Interviewer: The target is a DNA alkylation repair protein from Pseudomonadota. Its site is a helical surface mixing hydrophobic and charged side chains, and the binder is a nanobody.

Target sequence: MKEANILTRKLINLFPEVEVRNTAKSILDSYGVESYEQEPVRVRLAIIKLSGSDIEELRKTTKAAKKDFRDILSWAEYPRQSIKWSFTNGLKNKKLAKKDRAEYKKWLNTY

Starting nanobody: QVQLQESGGGLVQPGGSLRLSCAASGFTFNNYVLSWVRQAPGEGREWVSAIIWRTGDKYYADSVKGRFTIARDNVKNTLYLLMDSLKSDDTAVYYCARSHGYTVREDRVDIWGQGTQVTVSS

Predicted structure:
């Protein structure tokens, strides 16, 4: 519910023209139709963070989310941890994760 | 069509330096990870360095840390690898790669360059 309000605000800011915003919403709503596609509002926020105002990146990222939403969450919410993990074959770093979490919370609260 | 083109390889002596370039055409880098990947004869691919293009955060494999520097030029859409203190086991074909997402997983690479040969020989 709180995240749904944030999603609506982000869409208006990223796509101020109604026709473009309707297209973006249609792309995002294609995620969450399959039973294994969990946490649709959280994942749609992650897609928007990764894609910004670029409709073609939005399509590509939504397709990637339908393949594996956990990758999309990891990349959007923990970008530094995600790439560090790839180099260290799973070694987590609490300092990087804290920085990532703080920056994602800031992004959620920014217009 | 999006393309990546490496240059700057060559033959150097141990302890020498090289600067590799990877020029991109046909896209922006803002939401991608760019990587340098090397492959020596008869061996698998090794990710040596990566950069998150938008933030500039840089990553290095332990085998090259302290010797190699990855850099970007947003204006020229060009990725660089400065290699110092080269050793014979740095001999490989070096590729630049673009990943969709914040990962160096091979299955997430959507564009590979053609490669440039680096040979370190005394």
């Amino acid at each position: 519910m709180k995240e749904a309000n944030i999603l609506t605000r982000k869409l208006i800011n990223l796509f101020p023209e109604v026709e473009v915003r309707n297209t973006a919403k249609s792309i995002l709503d294609s995620y969450g139709v399959e039973s294994y596609e969990q946490e649709p509002v959280r994942v749609r926020l992650a897609i928007i963070k990764l894609s910004g105002s670029d409709i073609e990146e939005l399509r590509k990222t939504t397709k990637a989310a339908k393949k594996d939403f956990r990758d999309i969450l990891s990349w959007a919410e923990y970008p530094r941890q995600s790439i560090k993990w790839s180099f260290t074959n799973g070694l987590k770093n609490k300092k990087l994760a804290k920085k990532d979490r703080a920056e994602y919370k800031k992004w959620l609260n920014t217009y | 069509q999006v393309q990546l083109q490496e240059s700057g390889g060559g033959l150097v002596q141990p302890g020498g330096s090289l600067r590799l370039s990877c020029a991109a055409s046909g896209f922006t880098f803002n939401n991608y990870v760019l990587s340098w990947v090397r492959q020596a004869p008869g061996e698998g691919r090794e990710w040596v360095s990566a950069i998150i293009w938008r933030t500039g955060d840089k990553y290095y494999a332990d085998s090259v840390k302290g010797r190699f520097t990855i850099a970007r030029d947003n204006v020229k859409n060009t990725l660089y690898l400065l290699m110092d203190s080269l050793k014979s086991d740095d001999t490989a074909v070096y590729y630049c790669a673009r990943s969709h997402g914040y990962t160096v997983r091979e299955d997430r690479v959507d564009i590979w360059g053609q490669g440039t040969q680096v040979t370190v020989s005394s």

How should we read the comparisons?

Designer: All structures and binding effects here are computed, with nothing measured experimentally. Each variant is compared with the baseline, the best design so far. Numbering runs sequentially along each chain, without an antibody scheme.

Interviewer: What does Y59->W/T103->Q do to the nanobody?

Designer: It is predicted to be damaging. In CDR2, Y59 rests against target I83, K84 and F87, while T103 in CDR3 touches target W75 and hydrogen-bonds to S86. The larger replacements may fit poorly, but the variant has no reliable placement to show this.

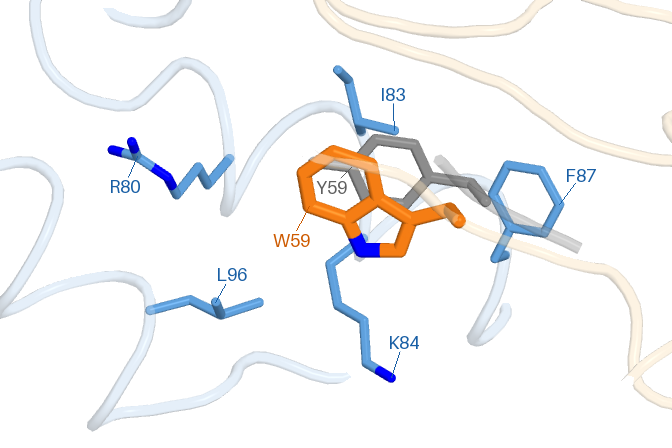
Y59->W near target I83, K84 and F87, with the old side chain gray, the new one orange and target residues blue. In every panel, a dashed line is a polar contact in that particular model; only those that persist from model to model count as bonds in the text.

Interviewer: And S99->W/H100->P, in CDR3?

Designer: This variant is expected to be a weaker binder. S99 has no steady contact, and H100 lies against target K60. Proline could distort the loop, or tryptophan crowd it, though the new arrangement is uncertain.

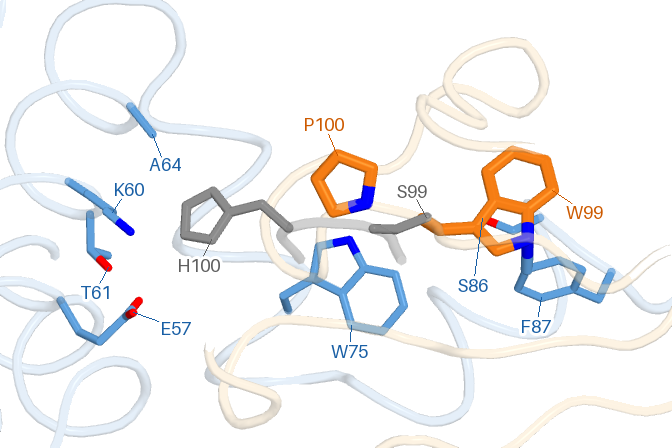
S99->W/H100->P with target K60, A64 and W75.

Interviewer: What about N31->R/A50->W/D57->E?

Designer: It is predicted to bind far more weakly, with no dependable pose. N31 in CDR1 grazes target L50 and S51. In CDR2, A50 meets target F87 and D57 forms a salt bridge with target R80. Glutamate keeps that charge but changes its reach, and tryptophan may leave F87 too little room.

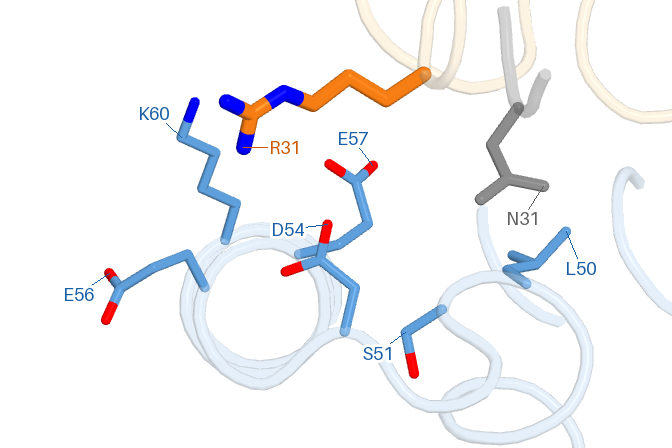
N31->R beside target L50 and S51.

Interviewer: How does Y59->D/H100->Q fare?

Designer: The pair is predicted to be severely damaging. It removes the rings lying against target I83, K84, F87 and K60. The new contacts are unclear, but a charged aspartate seems ill suited to the hydrophobic part of that surface.

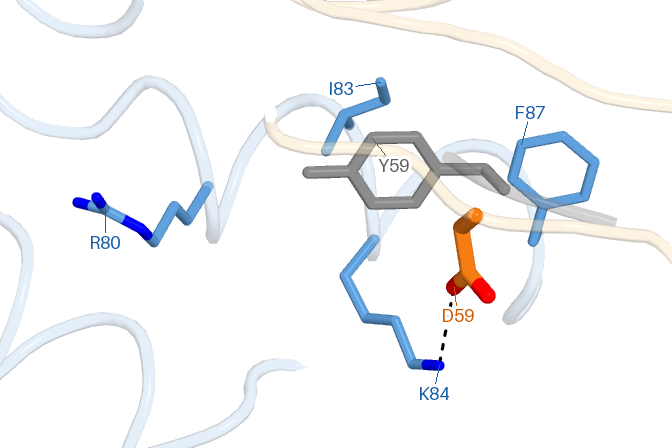
Y59->D near target I83, K84 and F87.

Interviewer: And G101->S/T103->A?

Designer: Weaker binding is predicted, without a trustworthy pose. G101 in CDR3 only brushes target W75, but its flexibility may help shape the loop. Alanine also lacks the hydroxyl that T103 can offer target S86.

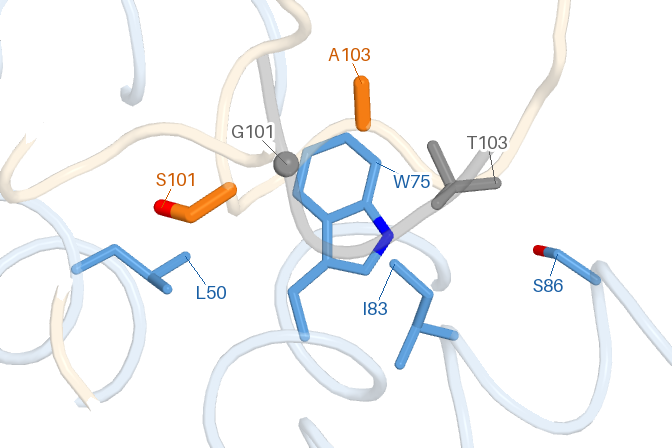
G101->S/T103->A, overlaid on the baseline pose, with target W75 and S86.

Interviewer: What happens with I52->M/K58->T/H100->F?

Designer: It is predicted to bind far more tightly and becomes the baseline. In CDR2, I52 touches target I83, whereas flexible M52 also reaches P79 and R80. F100 keeps histidine's contact with target K60 and adds A64 and W75, suggesting that a hydrophobic ring suits this patch. Position 58 has no steady contact either way. The replacements arrive together, so none earns sole credit.

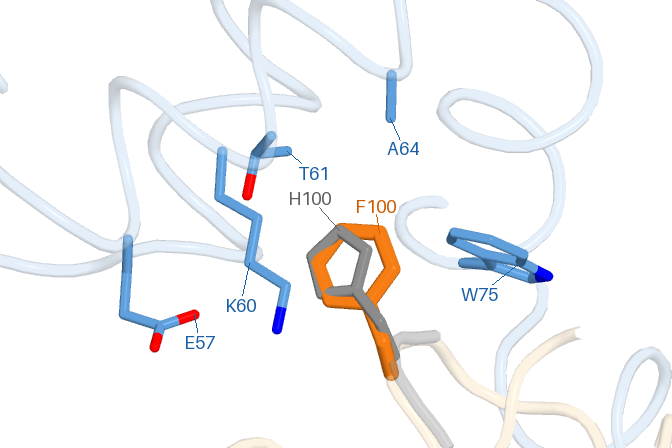
H100->F among target K60, A64 and W75.

Interviewer: What of V33->L/F100->T/V104->L?

Designer: A much weaker binder is expected, with its placement unresolved. V33 in CDR1 touches target I83, and V104 in CDR3 meets target S86 and F87. Leucines may crowd those spots, while threonine probably cannot cover the surface F100 does.

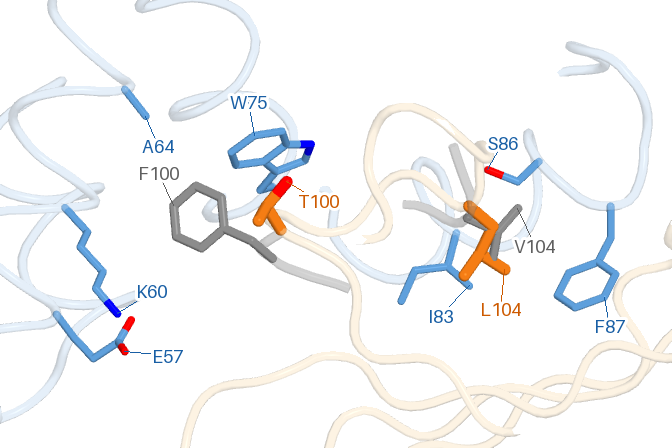
F100->T/V104->L with target K60, W75, S86 and F87.

Interviewer: And Y32->S/Y102->L/V104->P?

Designer: These are predicted to be highly damaging. Y32 in CDR1 hydrogen-bonds to target E57. Y102 in CDR3 nestles among target L50, W75, P79 and I83, and the V104 backbone bonds to target S86. No convincing pose emerges, but losing both rings could cost packing, and proline restricts the backbone and removes its hydrogen-bond donor.

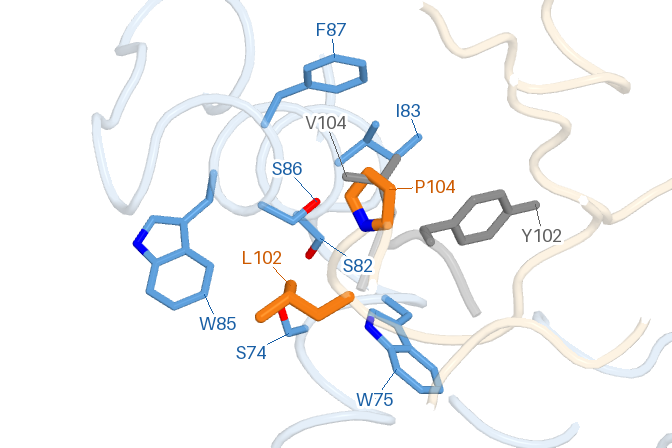
Y102->L/V104->P, overlaid on the baseline pose, with target W75, I83 and S86.

Interviewer: How about Y59->A/R98->M/R108->V?

Designer: It is predicted to bind much more weakly. In CDR3, replacing R98 removes a positive charge near target K60, but replacing R108 gives up a salt bridge to target D71 and a long side chain against W75. Y59 loses its ring too. These losses may outweigh any relief, though the resulting geometry is uncertain.

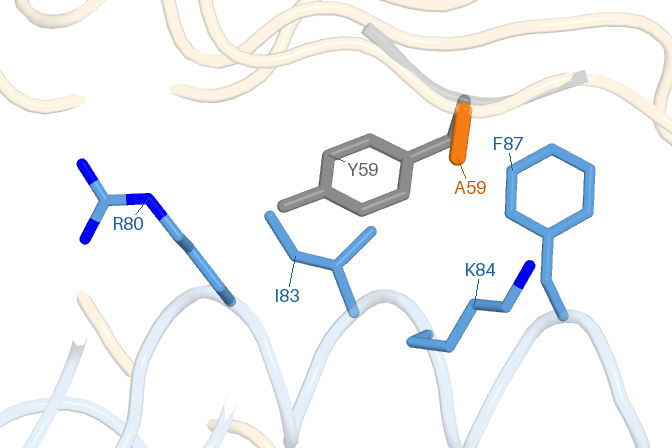
Y59->A, overlaid on the baseline pose, near target I83, K84 and F87.

Interviewer: What does R54->S/S99->Y do?

Designer: It is predicted to be advantageous, and both replacements carry forward. Neither position 54 in CDR2 nor 99 in CDR3 steadily touches the target, before or after. Elsewhere, T103 gains a hydrogen bond to target W75 and V104 meets target I83, while A50, M52 and Y59 lose contact with target F87, R80 and K84, respectively. The contacts do not clearly explain the gain.

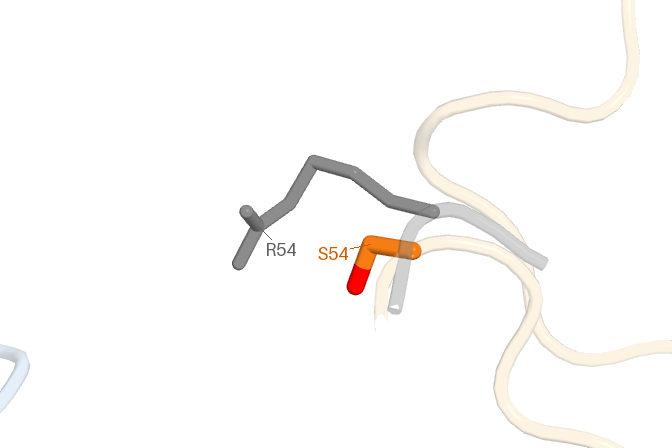
R54->S, with no target residue close enough to draw.

Interviewer: And M52->I/T103->R?

Designer: This is expected to be a far weaker binder. I52 keeps methionine's contacts with target P79 and I83 and adds R80. R103, however, loses threonine's bond and packing with target W75 and merely skims D71 and S86. R108 also leaves target W75, and Y102 leaves target L50. Poorer CDR3 packing is a plausible cause, despite new contacts from binder N31 and T55.

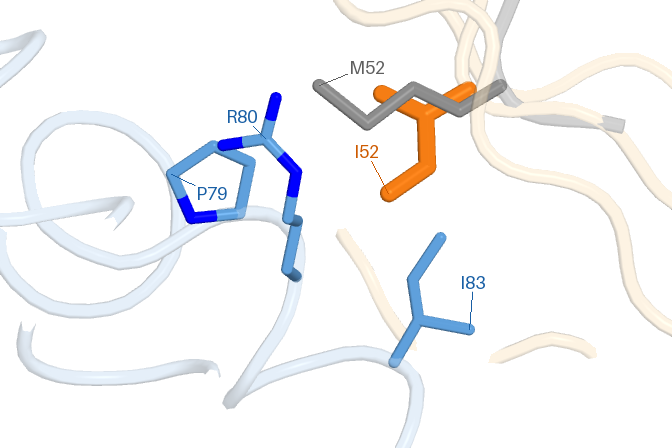
M52->I beside target P79, R80 and I83.

Interviewer: What about G101->V/R108->G?

Designer: Much weaker binding is predicted, and the nanobody cannot be placed reliably. Valine adds bulk where glycine skirts target W75, possibly straining the loop. Glycine at 108 leaves no side chain for target D71 or W75.

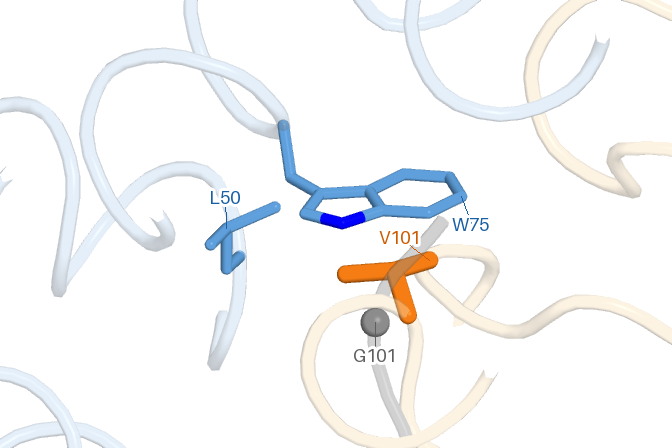
G101->V near target L50 and W75.

Interviewer: How does T103->Y/R108->Y compare?

Designer: It is expected to be a stronger binder and becomes the baseline. Y103 trades threonine's hydrogen bond to target W75 for one to D71, and spreads across D71, W75, S82 and W85. Y108 stays against target W75 but gives up the salt bridge, while R98 gains one with target E57. Tyrosine at 103 may compensate by combining broad packing with a polar partner for target D71.

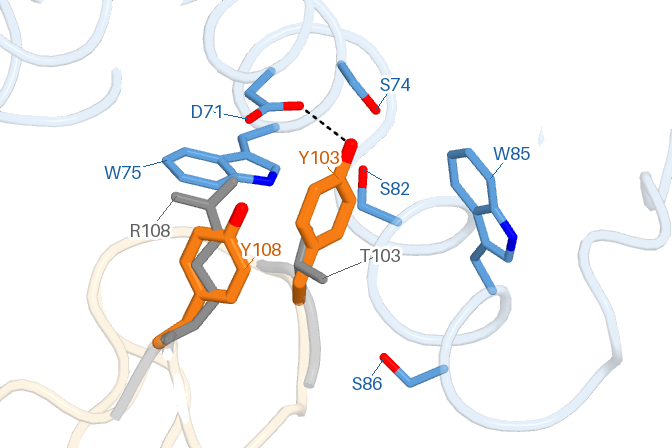
T103->Y/R108->Y with target D71, W75, S82 and W85.

Interviewer: And Y102->L/D110->W?

Designer: The pair is predicted to be very damaging. Leucine removes the ring lodged among target L50, W75, P79 and I83, and tryptophan removes the CDR3 charge paired with target K60. Either loss could matter, and there is no dependable pose to inspect.

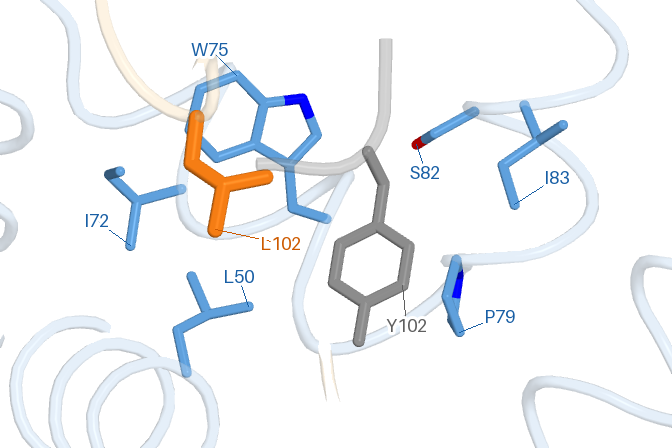
Y102->L, overlaid on the baseline pose, among target L50, W75, P79 and I83.

Interviewer: What happens with G101->F/V104->S?

Designer: It is predicted to bind far more weakly, in an uncertain orientation. Phenylalanine may not fit where glycine passes target W75, and polar serine probably covers target I83 and F87 less well than valine.

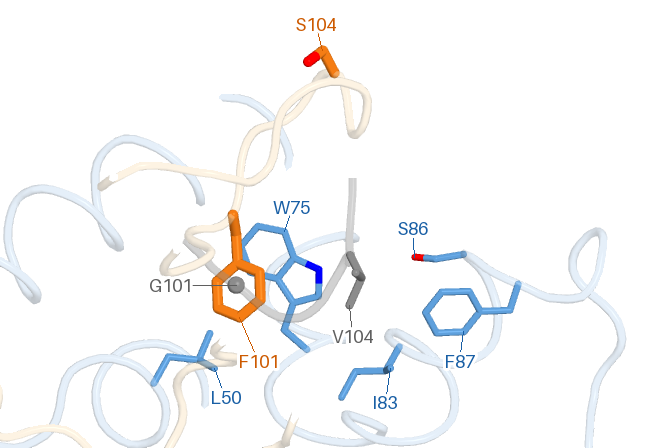
G101->F/V104->S, overlaid on the baseline pose, with target W75, I83 and F87.

Interviewer: And Y32->N/Y102->N?

Designer: A weaker binder is expected. Y32 now only grazes target E57, and N32 has no steady contact. N102 still touches target W75 and I83, and hydrogen-bonds to S82 and the W75 backbone. It loses tyrosine's contacts with target L50 and P79 and the backbone bond to I83, while Y103 leaves target W85. The new contacts, including some elsewhere, apparently fail to compensate.

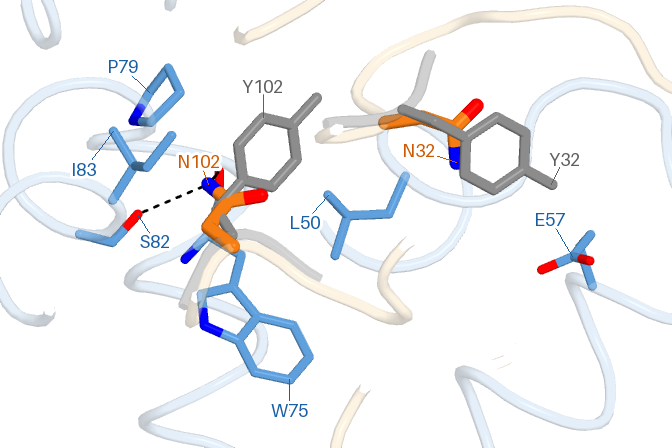
Y32->N/Y102->N with target E57, W75, S82 and I83.

Interviewer: Which design comes out best overall?

Designer: The one carrying I52->M/R54->S/K58->T/S99->Y/H100->F/T103->Y/R108->Y. It is predicted to bind far more tightly than the start, with a confidently modelled interface.

Final nanobody: QVQLQESGGGLVQPGGSLRLSCAASGFTFNNYVLSWVRQAPGEGREWVSAIMWSTGDTYYADSVKGRFTIARDNVKNTLYLLMDSLKSDDTAVYYCARYFGYYVREDYVDIWGQGTQVTVSS

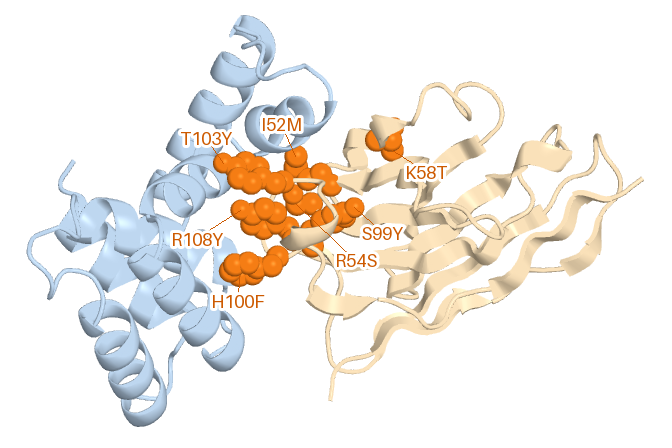
The whole final complex, with the target pale blue, the binder pale orange and side chains that differ from the start as orange spheres.

Interviewer: What does this target want from a binder?

Designer: The predictions favor an aromatic CDR3 gathered around target W75: F100, Y102, Y103 and Y108, with Y103 also hydrogen-bonding to target D71. They favor hydrophobic cover for target P79, I83 and F87, supplied by binder V33, framework W47, M52, Y59 and V104. Backbone hydrogen bonds from Y102 and V104 hold the loop against target I83 and S86. Binder D57, R98 and D110 offer complementary charges to target R80, E57 and K60, respectively.

Because the replacements come in groups, lessons about single positions remain inferences. With that caution, the predictions favor keeping glycine at binder position 101 and valine at 104, and avoiding loss of the rings at 59, 100 and 102, or alanine, glutamine and arginine at 103.